Interviewer: The starting design is a nanobody against a peptidase M15C domain-containing protein from unclassified Microviridae.

Target: MRAPFAPPNDARANLRSLQDMDFLKTRKYEEQQWRATRKGGHLLIVEFEKAFIKRLKEEGIPAFCHAMVRTKEDQRAAFKGGFSNFDGSQPFVHEHCAIDVIHSIYGWNMSRSQWLIFGHLGKEVAKMREIDIVWGGDWRSKRWPEGDPAHWELANWRERALEVLR

Starting nanobody: QVQLVESGGGLVQPGGSLRLSCAASGRDGDFNFFSALAWFRQAPGQGLEAVATIRVNDGSTYYADSVKGRFTISRDNSKNTLYLQMNSLRAEDTAVYYCAAKSGPFGPFEYWGQGTLVTVSS

Backbone model:
Amino acid sequence: MRAPFAPPNDARANLRSLQDMDFLKTRKYEEQQWRATRKGGHLLIVEFEKAFIKRLKEEGIPAFCHAMVRTKEDQRAAFKGGFSNFDGSQPFVHEHCAIDVIHSIYGWNMSRSQWLIFGHLGKEVAKMREIDIVWGGDWRSKRWPEGDPAHWELANWRERALEVLR
Amino acid sequence: QVQLVESGGGLVQPGGSLRLSCAASGRDGDFNFFSALAWFRQAPGQGLEAVATIRVNDGSTYYADSVKGRFTISRDNSKNTLYLQMNSLRAEDTAVYYCAAKSGPFGPFEYWGQGTLVTVSS
């Protein structure tokens, strides 16, 4: 069992706001853990996902992987509807090497300070397991000034996605 | 399982206003579980045009230049509803309007409503 996360004093209210020990016992929380398909995901992102969800649970934070692998069929359906630039003929980050992790109750609707707790714990997990990870919450752009804080992907995902496809 | 249903379309004169609504239902229909929500439109014989987008995590918005200043996207978390307020309507705004949602900001909009027709005509 890892030592409990001990955030700075100014982050403790944000940590408490994410905690819900009763929700962790619910059938809904259990069902959320099967939301994403893991078949076809790279070994390292699957390992990261499991360790990250477990680490959040140890802190009393209910969370789940909302998306991991999009099948070529799902991508083709989106393409045929005119809503994607990709027809599924090339590796795509979410096919094999990325996940979205969100809060079980709040979903994406969290403050920057709340997301930073996810960011810290996910980076801790990646370091402990020696997985080279990239957190989308560190990204900045004109359209997405706060990045993509649910998003986690393997470093060098293009190379690693090819490892899955062989 | 997500179902998106638009309402509020209809016939309106140029210069008029309409408010479109989009409600989500189904097991996975809570808008907090999508990264972004949007309105698209498709005029007869034209391709889809992104009209307005709103990010769930911070409420930031994007508007097509053709509607900026006239249209406002918003949502009400307590009602699980997305809105498009359309003011100063013009004939070229005539289209079928679609509500859409996506899981992550870098992926496609995966979930779509059936559309609601807006006709701007005298």

How does it sit on the target?

Designer: It has no reliable predicted placement. All structures here are computed, and each substitution's effect is inferred from those predictions, not measured. Numbering runs sequentially along each chain, without an antibody scheme. Each mutant is compared with the parent, meaning the best design so far.

Interviewer: What happens with serine in place of both Phe33 and Asn57, in the binding loops CDR1 and CDR2?

Designer: The pair is predicted to weaken binding, so it is dropped. An aromatic ring and an amide disappear together, and with neither design reliably placed, I cannot say which loss matters.

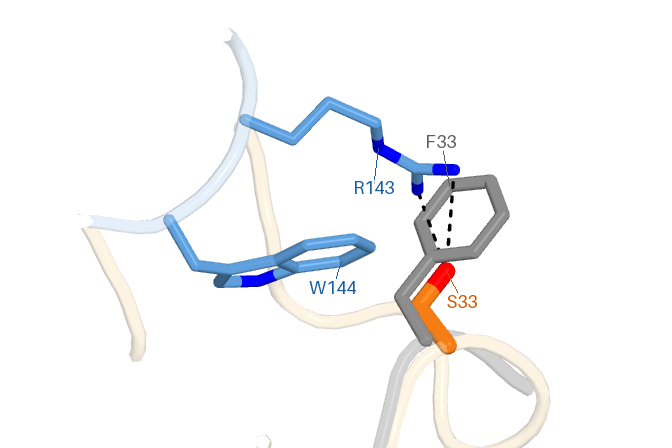
Serine (orange) in place of Phe33 (gray), with target Arg143 and Trp144 in blue and the parent overlaid on the mutant's pose. These views use one predicted model apiece and draw its polar contacts as dashes; some don't hold up in repeat predictions, and the text doesn't count them.

Interviewer: And serine in place of Arg55, in CDR2?

Designer: Predicted binding is weaker. A long, positive side chain becomes short and neutral, but the placement is too uncertain to identify a lost contact.

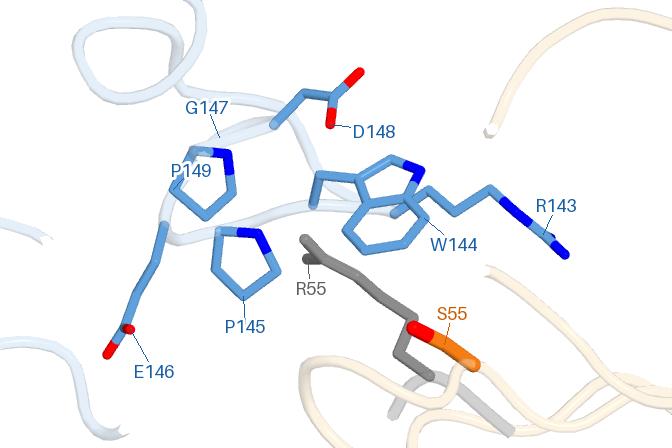
Serine in place of Arg55, with target residues Arg143 through Pro149.

Interviewer: What about histidine in place of Arg55?

Designer: That is also disfavored by the calculation, so Arg55 stays. There are still no dependable contacts, though both results suggest that arginine's reach or charge is useful.

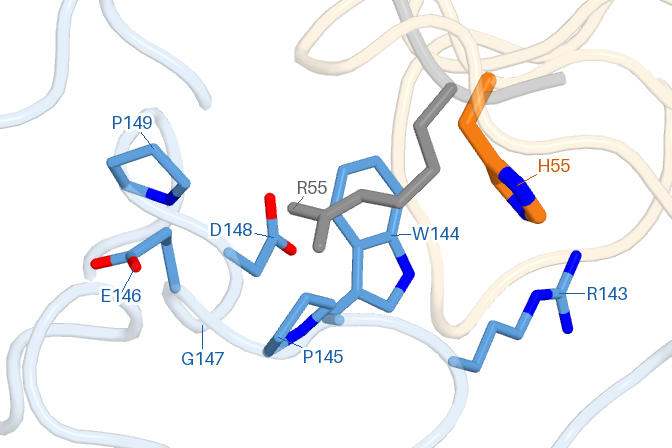
Histidine in place of Arg55, with the target loop from Arg143 to Pro149.

Interviewer: How does valine in place of Asp58, also in CDR2, fare?

Designer: Predicted binding is about the same, and the parent stands. Exchanging the acid for a small hydrophobic branch leaves the placement unresolved.

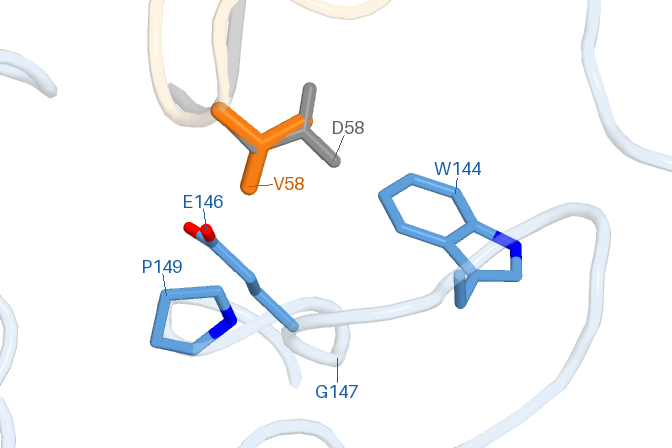
Valine in place of Asp58, with the parent overlaid and target Trp144, Glu146 and Pro149 shown.

Interviewer: And glycine in place of Asn57?

Designer: The calculation is largely indifferent, so asparagine stays. With no settled pose either way, this says little about its role in a formed interface.

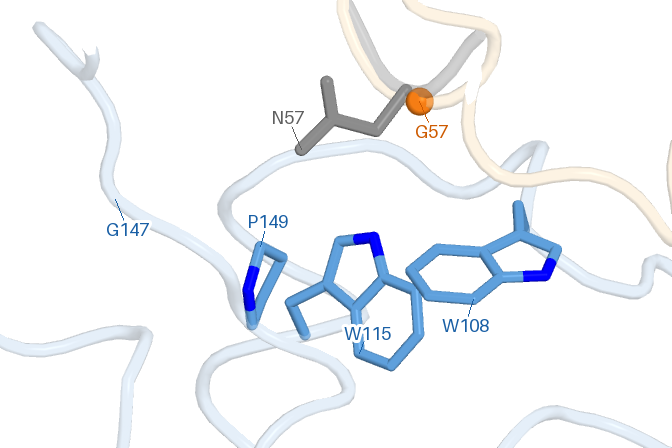
Glycine in place of Asn57, with target Trp108, Trp115 and Pro149.

Interviewer: In CDR3, what does phenylalanine in place of Gly107 do?

Designer: It is predicted to strengthen binding greatly, and this mutant becomes the parent. The nanobody now takes a definite pose, with the new ring against target Ala67 and Arg70. Glycine has no side chain to offer, whereas a ring can cover alanine's methyl group and lie along arginine, plausibly anchoring the loop.

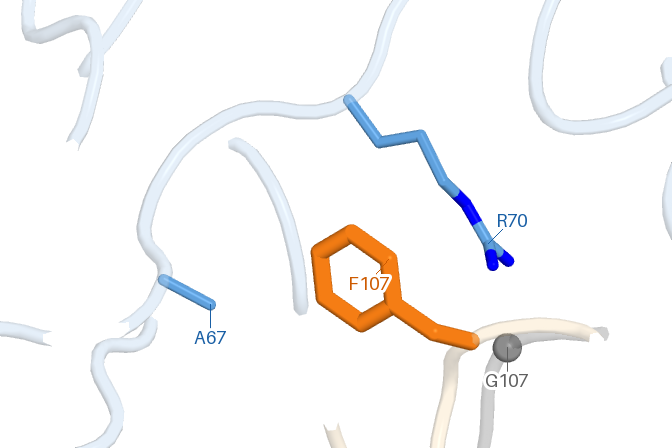
Phenylalanine in place of Gly107, with the parent overlaid and target Ala67 and Arg70 shown.

Interviewer: What about tryptophan in place of Ser35, in CDR1?

Designer: Predicted binding is far weaker, so serine stays. It rests against target Trp108 in the parent, while the mutant loses its defined pose altogether. There is probably too little room for so large a side chain.

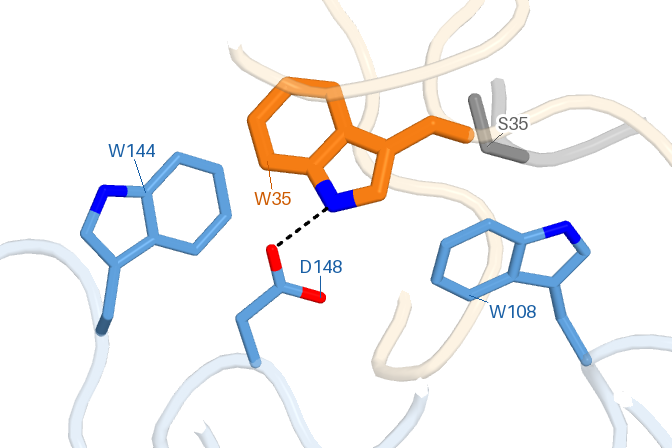
Tryptophan in place of Ser35, with target Trp108, Trp144 and Asp148.

Interviewer: Take threonine in place of Val56, in CDR2, together with tryptophan in place of Phe106, in CDR3.

Designer: Together they are predicted to boost binding, and both carry forward. Threonine, similar in shape to valine, keeps the contacts with target Trp108 and Asn109. Binder position 106 retains its backbone hydrogen bond to target Arg70, while its ring trades target His151 for Phe92. Binder Asn32 also gains a hydrogen bond to target Asn109. Neither substitution can be credited alone.

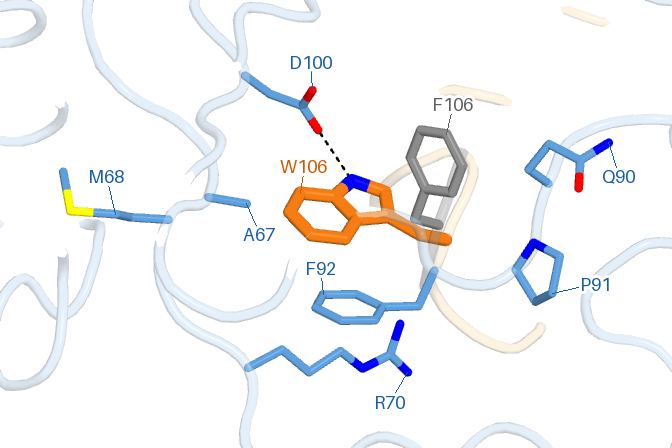
Tryptophan in place of Phe106, with target Ala67, Arg70 and Phe92.

Interviewer: What comes of tyrosine in place of Asp58?

Designer: It is favored by the calculation and joins the parent. Aspartate touches only target Glu146, another acid. Tyrosine reaches target Ser111, Arg112 and Trp115 as well. The pose shifts, and binder Ser60 gains a hydrogen bond to target Glu146. Since valine also removes the charge, without benefit, the broad ring may be what helps, although that comparison comes from a parent without a settled pose.

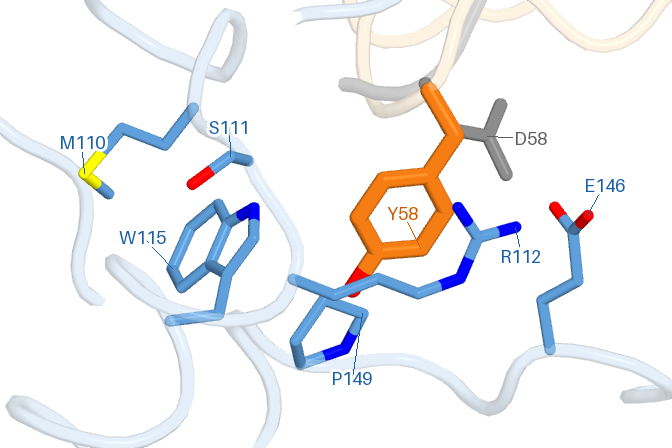
Tyrosine in place of Asp58, with the parent overlaid and target Ser111, Arg112, Trp115 and Glu146 shown.

Interviewer: And isoleucine in place of that Tyr58?

Designer: It is predicted to diminish binding sharply, so tyrosine stays. Isoleucine touches only target Glu146, and binder Asn32 and Thr56 stop packing against target Asn109. New contacts elsewhere, including a salt bridge from binder Asp28 to target Arg35, do not compensate. Hydrophobicity alone seems insufficient here without tyrosine's reach.

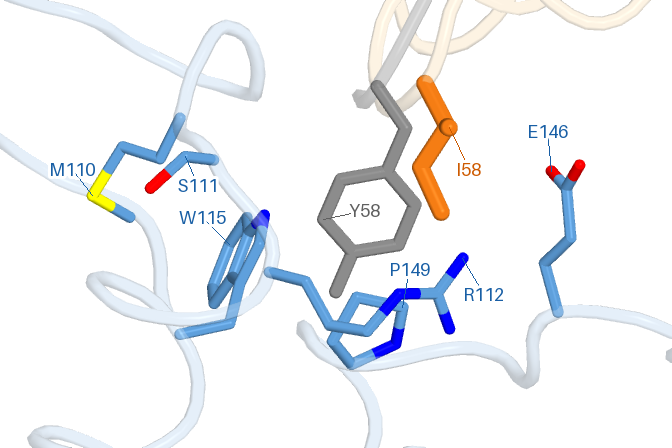
Isoleucine in place of Tyr58, with target Ser111, Arg112, Trp115 and Glu146.

Interviewer: What about isoleucine in place of Ser60, in the same loop?

Designer: Predicted binding hardly changes, and serine is retained. Its hydrogen bond to target Glu146 gives way to packing against that residue. Elsewhere, CDR2 gains hydrogen bonds and the framework meets target Phe83, while CDR3 loses contact with target Val93 and His94. These changes may cancel.

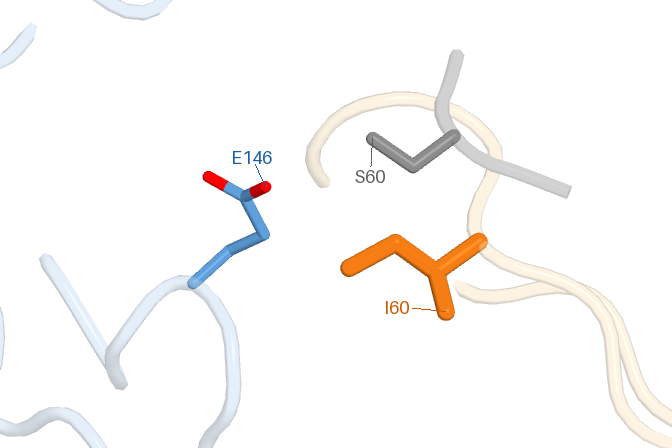
Isoleucine in place of Ser60, with target Glu146.

Interviewer: In CDR1, how does aspartate in place of Asn32 do?

Designer: The calculation has no clear preference, so the parent stands. Both residues touch target Asn109 and form a backbone-to-backbone hydrogen bond with target Trp108, which needs no particular side chain. Aspartate's added hydrogen bond to target Asn109 brings no evident benefit.

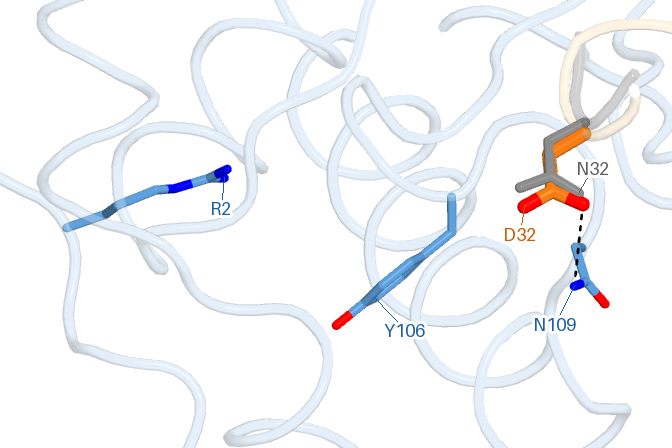
Aspartate in place of Asn32, with target Arg2, Tyr106 and Asn109.

Interviewer: And threonine in place of Phe33?

Designer: That is predicted to weaken binding and is not kept. Phenylalanine lies against a largely hydrophobic patch of target Phe64, Ile102, Ser104, Ile105 and Gly107. Threonine gives this up for a backbone hydrogen bond to target His66, apparently a poor exchange. The earlier mutant containing serine here fits that reading, though it carries a second substitution.

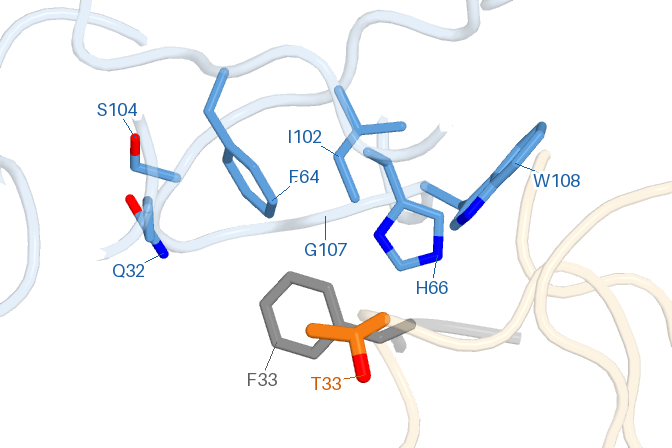
Threonine in place of Phe33, with target Phe64, His66, Ile102 and Ser104.

Interviewer: What does aspartate in place of Pro105, in CDR3, do?

Designer: Predicted binding is stronger, and the substitution carries forward. Its own contacts do not explain why. Proline touches target Trp108, Trp144 and Asp148, whereas aspartate packs only against Trp144 and sits near the like charge of Asp148. However, binder Asn57 gains a hydrogen bond to target Trp115 and packs against it and Pro149. Removing proline's backbone constraint may let the loops settle differently.

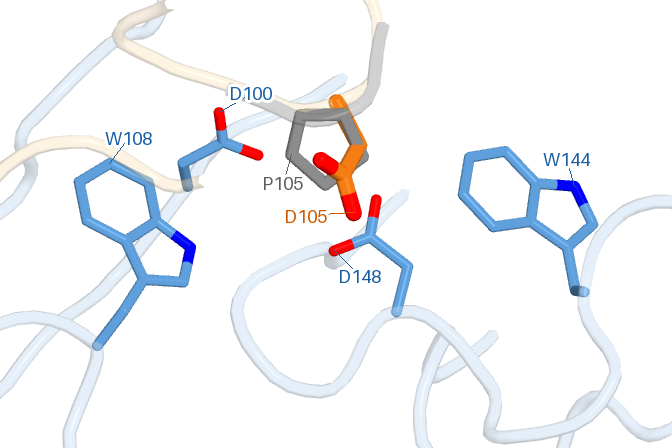
Aspartate in place of Pro105, with target Trp108, Trp144 and Asp148.

Interviewer: And histidine in place of Tyr62, in CDR2?

Designer: Predicted binding is essentially unchanged, so tyrosine stays. It only grazes target Pro145 and Glu146, and histidine makes no consistent contact, suggesting a peripheral position. A salt bridge appears between binder Asp28 and target Arg35, without a net gain.

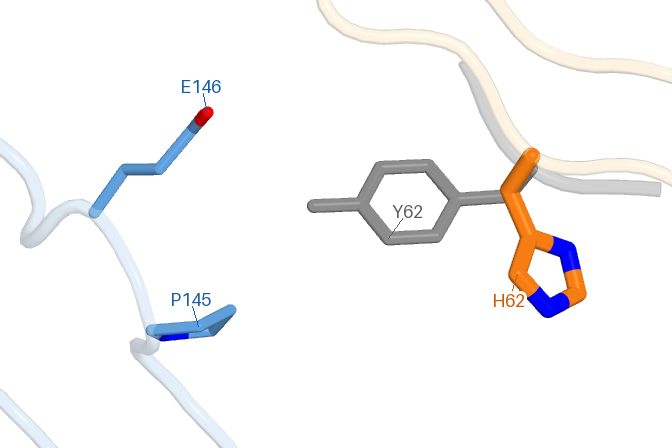
Histidine in place of Tyr62, with target Pro145 and Glu146.

Interviewer: Which design comes out best overall?

Designer: The one carrying Thr56, Tyr58, Asp105, Trp106 and Phe107. Its predicted binding is far stronger than the starting design's, and its interface is modelled with confidence.

Its sequence: QVQLVESGGGLVQPGGSLRLSCAASGRDGDFNFFSALAWFRQAPGQGLEAVATIRTNYGSTYYADSVKGRFTISRDNSKNTLYLQMNSLRAEDTAVYYCAAKSGDWFPFEYWGQGTLVTVSS

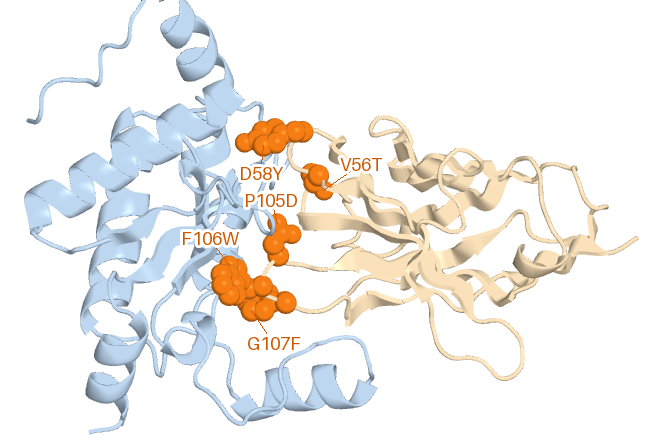
The final complex, with the target pale blue, the binder pale orange and side chains that differ from the start as orange spheres.

Interviewer: So what does this target want from a binder?

Designer: The predictions favor aromatic side chains on all three loops. The clearest cases are binder Phe107 against target Ala67, Arg70 and His94; binder Tyr58 across target Ser111, Arg112, Trp115 and Glu146; and binder Phe33 on the patch around target Phe64 and Ile102. In the final model, binder Trp106 lies among target Val93, His94, Trp139, Trp144 and His151 and hydrogen bonds to Asp148 and His151, though its benefit cannot be separated from that of binder Thr56.

Polar contacts accompany the rings. Binder Arg55 forms a salt bridge with target Glu146, binder Glu110 forms one with target Arg70, and binder Asn57 hydrogen bonds to target Trp115. Binder Leu48, Pro108 and Trp112 add packing against target Phe83, although no mutant probes those or Glu110.

The calculation prefers aspartate to proline at binder position 105 and tolerates the substitutions at 32, 60 and 62. It favors keeping position 35 small, and disfavors replacing Arg55 with serine or histidine, or trading the rings at 33 and 58 for smaller branched side chains.